Mutating a minibinder against a PLAT domain-containing protein

The target was a PLAT domain-containing protein from Streptomycetaceae.

Target sequence: MTNQSHVDPPPAPTDEREQLGERARGVNEDGCQEGPCTDRQPTLYRADLFTLTGDGDNKDHDTGIYITVKTRDDRTLLASINNADSSGKDMTTYNDDSHHIVPLVVEAPGATKSNCDGFKVRMWIKTNGNDTWTIDDARVTLFFSDGTTLVAEKLGFSLTDDGDSVEFCSP

Starting minibinder sequence: LSEQERAVLADHYLSARRAVRGRRRRRRARGGGSPAKDERALENLRNFRAYLEENASPEIIAEAERREAEVLQ

Structure prediction before any mutation:
Amino acid sequence: MTNQSHVDPPPAPTDEREQLGERARGVNEDGCQEGPCTDRQPTLYRADLFTLTGDGDNKDHDTGIYITVKTRDDRTLLASINNADSSGKDMTTYNDDSHHIVPLVVEAPGATKSNCDGFKVRMWIKTNGNDTWTIDDARVTLFFSDGTTLVAEKLGFSLTDDGDSVEFCSP
Amino acid sequence: LSEQERAVLADHYLSARRAVRGRRRRRRARGGGSPAKDERALENLRNFRAYLEENASPEIIAEAERREAEVLQ
């Protein structure tokens, strides 16, 4: 395994069409109509989970958090995380009134925003022993390449004991 | 952070602030305070606010506050 055997700084994207203006509409030379030379389809590049822990029951340090984020039709896994509090060294307690922002693994980079409308979140816990986690706010935000977002949010619920789950959708 | 990511961060902070303020009002109305719980909650909010201010301009924060005010009326 080489640590660095070729440098590959991405060259600044060279827009050949900007240099060849006339040829840019050049799709007409090969029978292309003034087809869509611009890509305006926003695509998924980031997802995160925000949680706000409520009053009374915190998340124990050894309770894992699991999420799947899927398209409304369940056909595409968009994002996920397994055991979100497993950061390596020490597991994390989510104390009362604490907030946490957890990056999700984007499973479908490039999914189009229109395909993500109404996306579904399933969130569950795996406990070691008994645990109840009171959640004032859980928000999953999907971020798209045009600077827009989609949000699924559930307010005021608890997850109690191993495998307890909740499902919520973006509007 | 992109501009949109910073706006989302501001919305998260405001949600936390609403929740903490609401619980403090309920505890005070019951006639029983919990000074230790209040102190921790306010400290967490101050830390979150400081993080927000490091990562979002005053204009982004003010816009989030306007959005919140519209929703709450």
């Amino acid at each position: 395994m080489t640590n660095q055997s070729h440098v590959d700084p991405p060259p600044a994207p060279t827009d050949e069409r900007e240099q060849l203006g006339e040829r840019a509409r050049g799709v007409n030379e090969d029978g292309c109509q003034e087809g869509p030379c611009t890509d305006r389809q926003p695509t998924l590049y980031r997802a995160d989970l925000f949680t706000l822990t409520g009053d009374g029951d915190n998340k124990d340090h050894d309770t894992g958090i699991y999420i799947t984020v899927k398209t409304r039709d369940d056909r595409t896994l968009l994002a996920s995380i397994n055991n979100a509090d497993s950061s390596g060294k020490d597991m994390t307690t989510y104390n009362d009134d604490s907030h946490h922002i957890v990056p999700l693994v984007v499973e479908a980079p490039g999914a189009t925003k229109s395909n993500c409308d109404g996306f579904k979140v399933r969130m569950w816990i795996k406990t070691n022993g008994n645990d109840t986690w009171t959640i004032d706010d859980a928000r999953v935000t999907l971020f798209f390449s045009d600077g827009t977002t989609l949000v699924a949010e559930k307010l005021g619920f608890s997850l109690t004991d191993d495998g307890d789950s909740v499902e919520f959708c973006s509007p | 952070l992109s501009e949109q990511e910073r706006a989302v961060l501001a919305d998260h902070y405001l949600s936390a602030r609403r929740a903490v303020r609401g619980r403090r009002r309920r505890r005070r109305a019951r006639g029983g305070g919990s000074p230790a719980k209040d102190e921790r909650a306010l400290e967490n909010l101050r830390n979150f606010r400081a993080y927000l201010e490091e990562n979002a301009s005053p204009e982004i924060i003010a816009e989030a506050e306007r959005r919140e005010a519209e929703v709450l009326q």

All structures and binding outcomes described here were predicted by computer, and none was measured.

The first round tried p.Phe48Ile in the binder's second helix, where Phe48 lay against the target's Phe50 and His99. In the model, this appeared to impair binding severely relative to the starting design. No reliable bound arrangement emerged, so there were no new contacts to inspect. A short, branched isoleucine may have been a poor substitute for a flat ring facing aromatic neighbors.

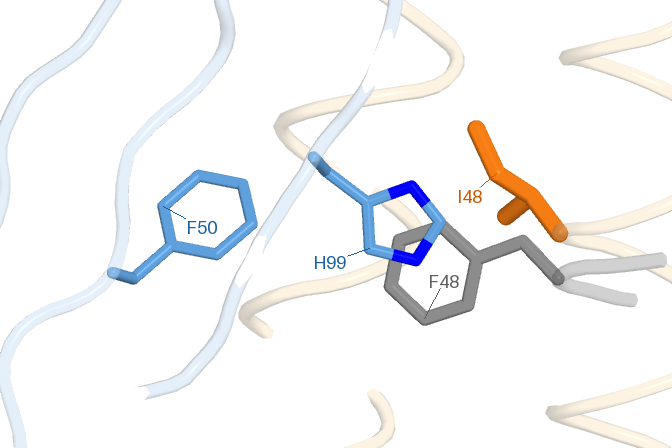
Close-up of p.Phe48Ile, with the old side chain in gray, the new one in orange and the target's Phe50 and His99 in blue. Here and below, any dashes link polar atoms that lie close in one sampled model; the text follows the consensus of the predictions, so the two can differ.

The second round introduced p.Phe48Tyr, adding a hydroxyl to the same ring beside the target's Phe50 and His99. This mutant was expected to bind far less avidly than the starting design. It too could not be placed with confidence. Aromatic character alone was evidently not enough, perhaps because the hydroxyl needed room or a hydrogen-bonding partner.

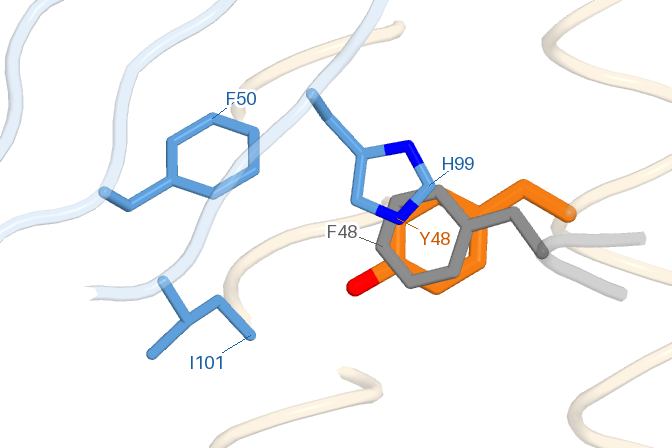
Close-up of p.Phe48Tyr with the target's Phe50, His99 and Ile101.

The third round made p.Gln4Tyr near the start of the binder's first helix, where Gln4 rested on the target's Gly147, Thr148 and Thr149. In summary, the prediction was a major setback. The model found no convincing complex, and a rigid ring may have fitted these small residues less well than a flexible amide.

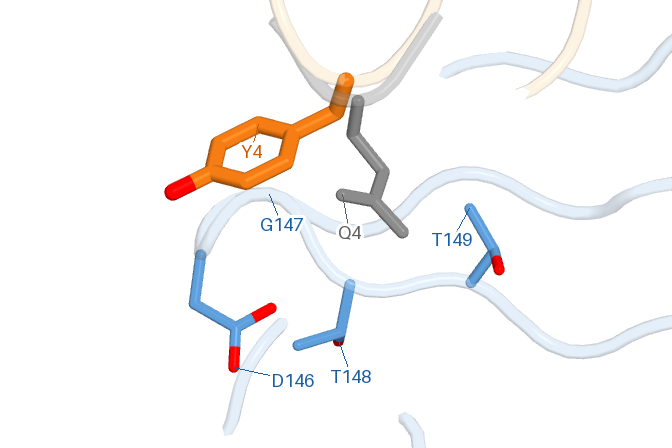
Close-up of p.Gln4Tyr with the target's Asp146, Gly147, Thr148 and Thr149.

The fourth round combined p.Glu5Arg and p.Phe48Leu. The binder's Glu5, in the first helix, formed a salt bridge with the target's Arg46, hydrogen-bonded to Tyr45 and touched Phe143, while its Phe48 met the target's Phe50 and His99. As a result of the pair, predicted affinity fell sharply. The binding position became uncertain. Putting a positive charge opposite Arg46 was a plausible cause, but its effect could not be separated from the loss of the ring.

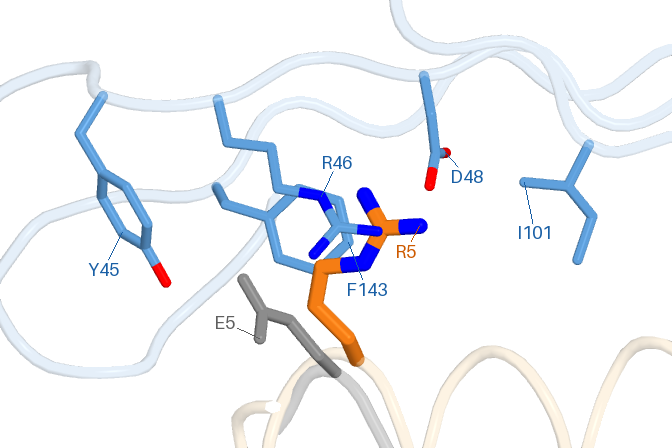
Close-up of p.Glu5Arg, laid onto the earlier design's pose, with target residues including Tyr45, Arg46 and Phe143.

The fifth round tested p.Arg27Met farther along the first helix, where Arg27 made a salt bridge with Asp55 in a target loop. The computed best guess was that this greatly weakened binding. No dependable docking remained. Methionine is long and flexible but uncharged, so it presumably offered the aspartate little.

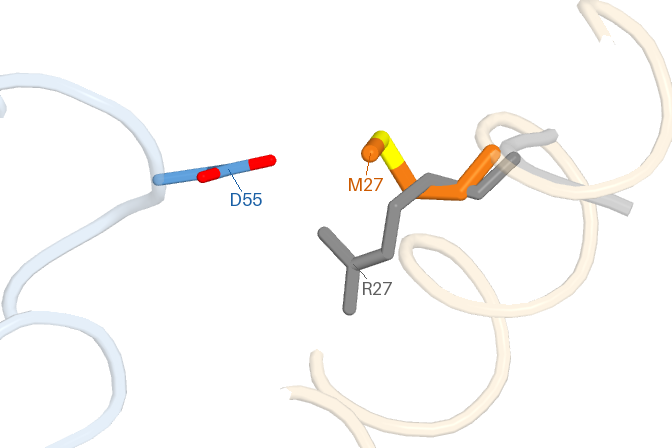
Close-up of p.Arg27Met, laid onto the earlier design's pose, with the target's Asp55.

The sixth round paired p.His12Leu with p.Arg23Tyr, both in the first helix. His12 sat against the target's Phe50 and Arg139 and hydrogen-bonded to the latter. Arg23 touched the target's Gly54 and Asp55 and formed salt bridges with Asp97 and Asp136. As modeled, the combination appeared to impair binding badly, leaving no trustworthy complex. Leucine cannot make a side-chain hydrogen bond and tyrosine lacks a positive charge, so either mutation could have been responsible.

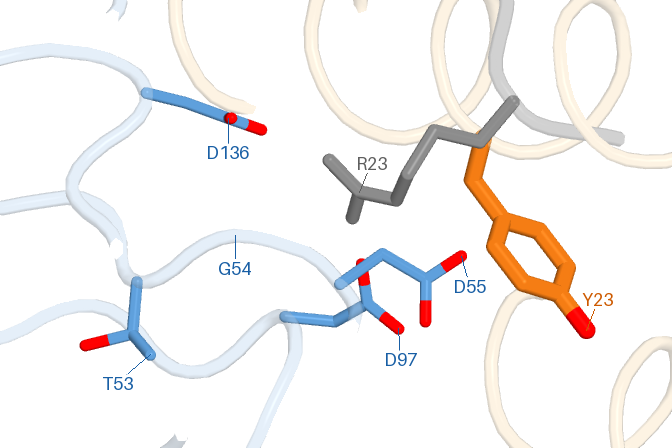
Close-up of p.Arg23Tyr, laid onto the earlier design's pose, with target residues including Asp55, Asp97 and Asp136.

The seventh round made p.Ile61Arg in the binder's third helix, at a residue with no consistent target contact. The mutant was expected to bind much less avidly than the starting design, and its placement was again uncertain. Interface contacts did not explain this. A charge replacing a hydrophobic side chain might have disturbed the binder's own packing.

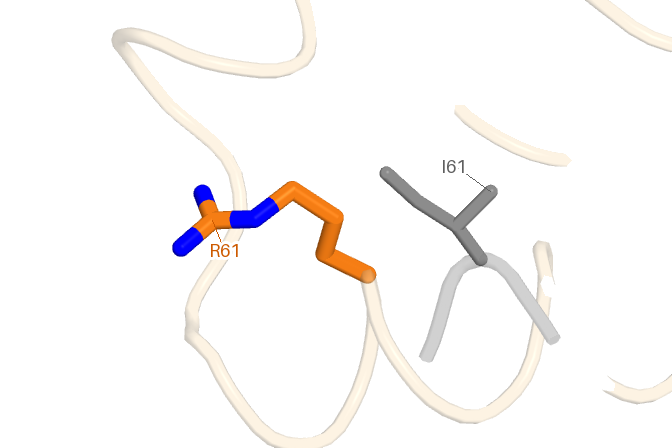
Close-up of p.Ile61Arg, with no target residue near enough to be drawn.

The eighth round tried p.Leu9Trp in the first helix, where Leu9 only grazed the target's Ile101. The computed verdict was a large setback. No credible bound structure formed, possibly because tryptophan was too bulky for this spot.

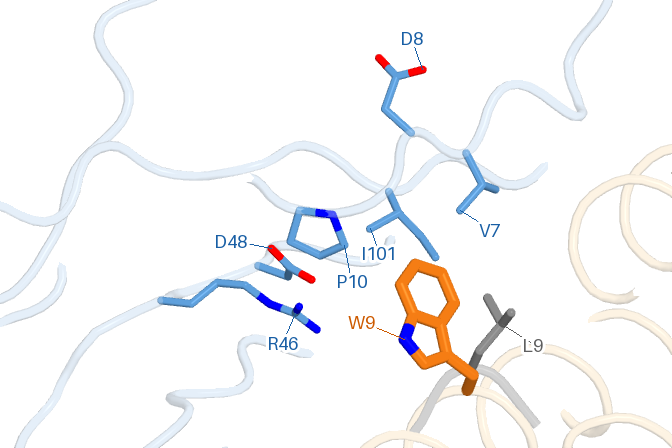
Close-up of p.Leu9Trp with target residues including Arg46, Asp48 and Ile101.

The ninth round tested p.Phe48Leu alone, replacing the ring that faced the target's Phe50 and His99. Predicted affinity dropped steeply as a result, and the complex was once more poorly defined. This mutation was thus enough to account for the fourth round, leaving the effect of p.Glu5Arg unknown. With such varied mutations all unsettling the complex, the starting interface may have been marginal, so the explanation for each was tentative.

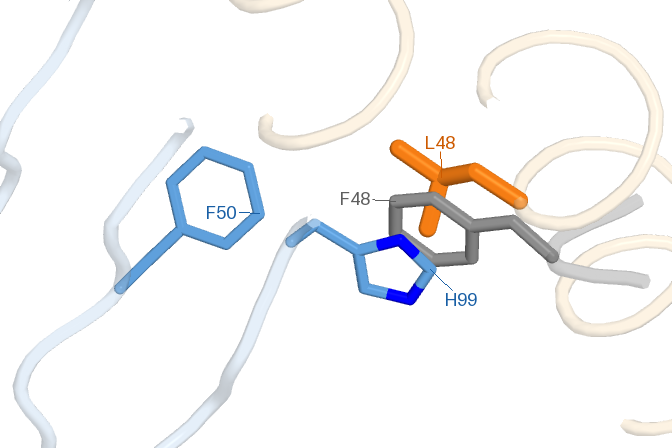
Close-up of p.Phe48Leu with the target's Phe50 and His99.

The tenth round introduced p.Ala16Met midway along the first helix, where Ala16 touched Leu52 on a target strand. The best guess from the model was that it greatly strengthened binding. Met16 kept the contact with Leu52 and also reached the target's His99, probably filling space that alanine had left empty. Elsewhere, the binder's Gln4 gained hydrogen bonds to the target's Tyr45 and the backbone of Phe144, and came to rest on Phe143. The binder's Glu5 gave up Tyr45 and Phe143, and its Arg23 lost touch with the target's Gly54. This became the best design so far, and p.Ala16Met was carried forward.

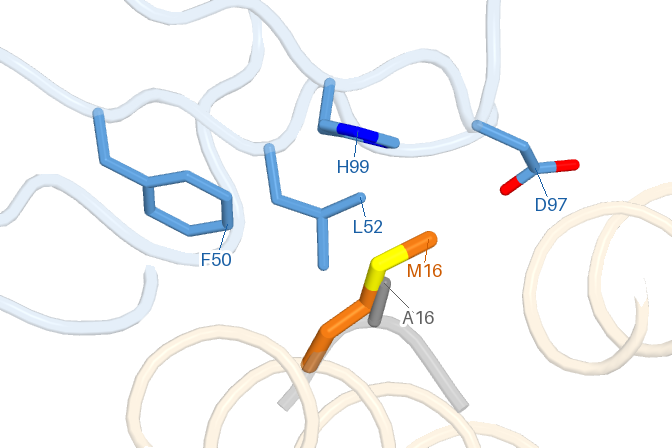
Close-up of p.Ala16Met with the target's Phe50, Leu52, Asp97 and His99.

The eleventh round added p.Ala19Ile about one helical turn along, where Ala19 only brushed the target's Leu52 and Asp136. In the model, it appeared to enhance binding over the best design so far. Ile19 packed against the target's Leu52, Asp136 and Asp137, likely extending the nonpolar cover begun by the binder's Met16. The binder's Glu5 regained the target's Phe143, while its Ser15 lost a hydrogen bond to the target's Glu153. The binder's Arg18 also no longer sat close to the target's similarly charged Arg139, which may have helped. The mutation was kept.

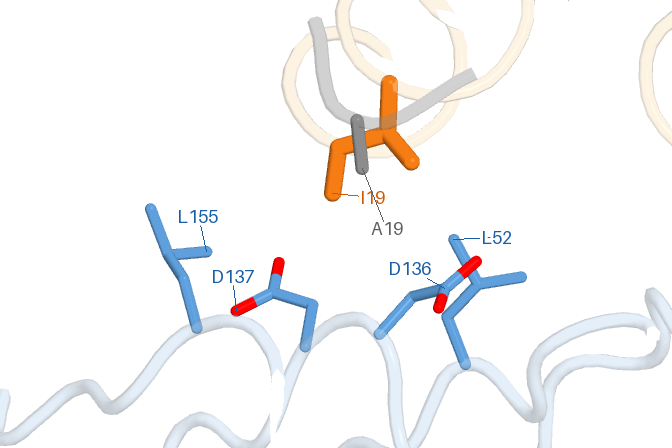
Close-up of p.Ala19Ile with the target's Leu52, Asp136, Asp137 and Leu155.

The twelfth round combined p.Gln4Arg and p.Ile19Leu. The binder's Gln4 by then hydrogen-bonded to the target's Tyr45 and the backbone of Gly147 and Thr148, and lay against Phe143 and Gly147. Its Ile19 covered the target's Leu52, Asp136 and Asp137. This mutant was expected to bind far less avidly than the best design so far. Arg4 touched Gly147 and Thr149 and hydrogen-bonded to Thr149, but lost glutamine's hydrogen bonds and its contact with Phe143. Leu19 kept the same partners as isoleucine. The binder also lost the salt bridges from its Arg23 to the target's Asp55 and from its Arg40 to the target's Asp96, along with the contact between its Lys37 and Asp55. The contacts cast more suspicion on position 4, but neither mutation was tested alone, and both were dropped.

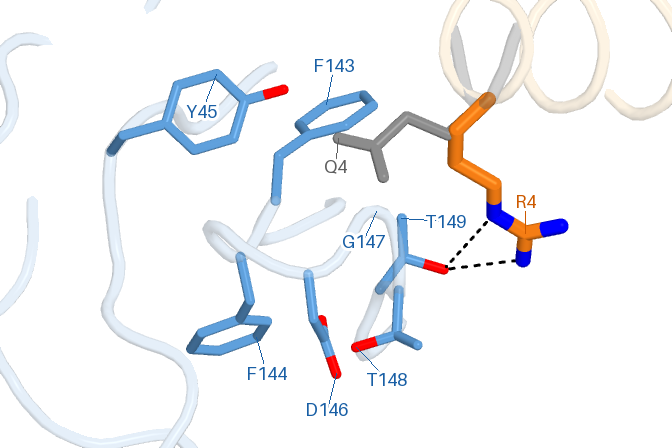
Close-up of p.Gln4Arg with target residues including Tyr45, Phe143, Gly147, Thr148 and Thr149.

The thirteenth round made p.Val20Ile and p.Arg24Ile in the first helix, where neither old residue held a steady contact with the target in the best design so far. In summary, the prediction was an improvement. Ile20 just grazed the target's Asp97, Ile24 made no lasting contact, and the binder's Arg40 lost its salt bridges to the target's Asp96 and Asp97. These contacts did not explain the gain, and neither mutation could be credited alone. Both were carried forward.

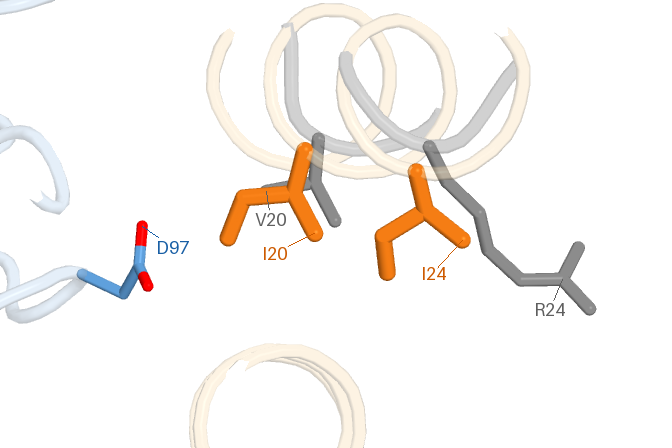
Close-up of p.Val20Ile and p.Arg24Ile with the target's Asp97.

The fourteenth round tested p.Arg23Tyr by itself. In the best design so far, the binder's Arg23 formed salt bridges with the target's Asp55, Asp97 and Asp136. As a result of the mutation, computed affinity decreased greatly. Tyr23 lay against Asp97 and hydrogen-bonded to it, but no longer engaged Asp55 or Asp136. A neutral hydroxyl apparently could not replace a positive charge within this acidic cluster, so arginine stayed.

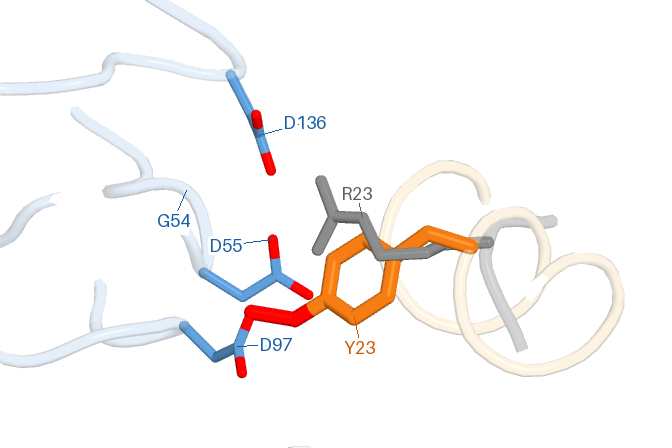
Close-up of p.Arg23Tyr with the target's Gly54, Asp55, Asp97 and Asp136.

The fifteenth round applied p.Phe48Leu to the best design so far, in which Phe48 rested on the target's His99. The computed best guess was that it weakened binding, though less drastically than in the starting design. Leu48 still touched His99, so the difference probably lay in how well a flat ring covered the histidine. The added contacts elsewhere may have let the complex hold together this time. Phenylalanine was retained.

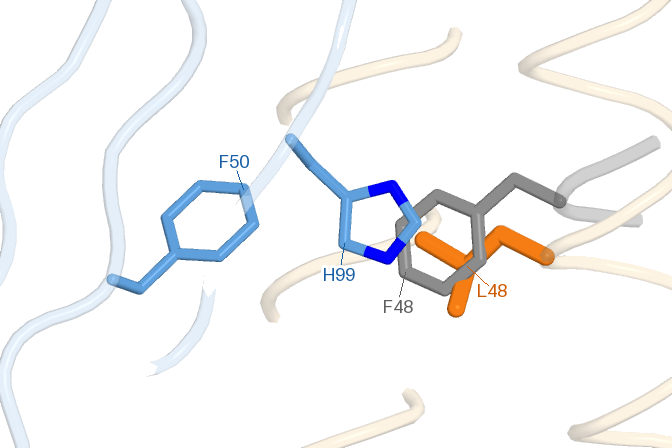
Close-up of p.Phe48Leu with the target's Phe50 and His99.

The best design overall came from the thirteenth round and carried p.Ala16Met, p.Ala19Ile, p.Val20Ile and p.Arg24Ile. It was predicted to bind far better than the starting design, with a confidently modeled interface.

Final minibinder sequence: LSEQERAVLADHYLSMRRIIRGRIRRRRARGGGSPAKDERALENLRNFRAYLEENASPEIIAEAERREAEVLQ

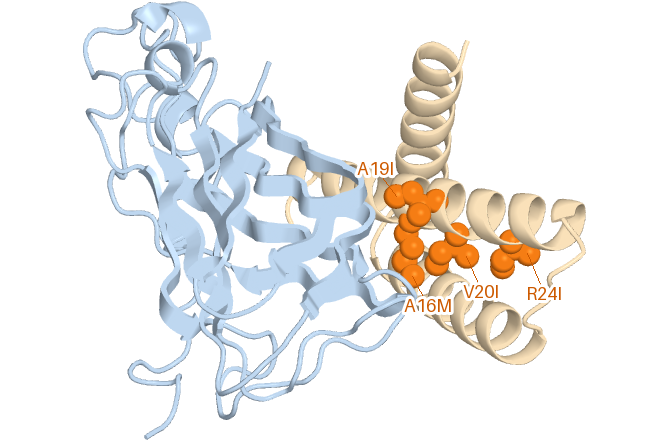
The whole final complex, with the target in pale blue, the binder in pale orange and the side chains that differ from the start as orange spheres.

For this target, the predictions favored a helix laid across its strands, with substantial hydrophobic side chains near the target's Leu52. Methionine at binder position 16 reached Leu52 and His99, and isoleucine at 19 covered Leu52, Asp136 and Asp137. Position 48 in the second helix favored phenylalanine against His99 over isoleucine, leucine or tyrosine. Isoleucines at 20 and 24 were favored as a pair, for unclear reasons.

Around that center, the predictions favored matched polar partners: arginine at binder position 23 among the target's Asp55, Asp97 and Asp136, arginine at 27 beside Asp55, and glutamine at 4 near Tyr45 and the backbone of Thr148. The final model also paired the binder's Glu5 with the target's Arg46, Val8 with Thr141 and Phe143, His12 with Phe50, Ile101 and Arg139, and Ser15 with Asp137. From the binder's second helix, Lys37 met the backbone of the target's Asp55, while Ala41 and Asn44 met Asp97. None of those positions was tested alone. The changes to avoid, as far as the predictions went, were removing the positive charge at binder position 23 or 27, replacing Phe48, placing large rings at 4 or 9, and putting arginine at 61.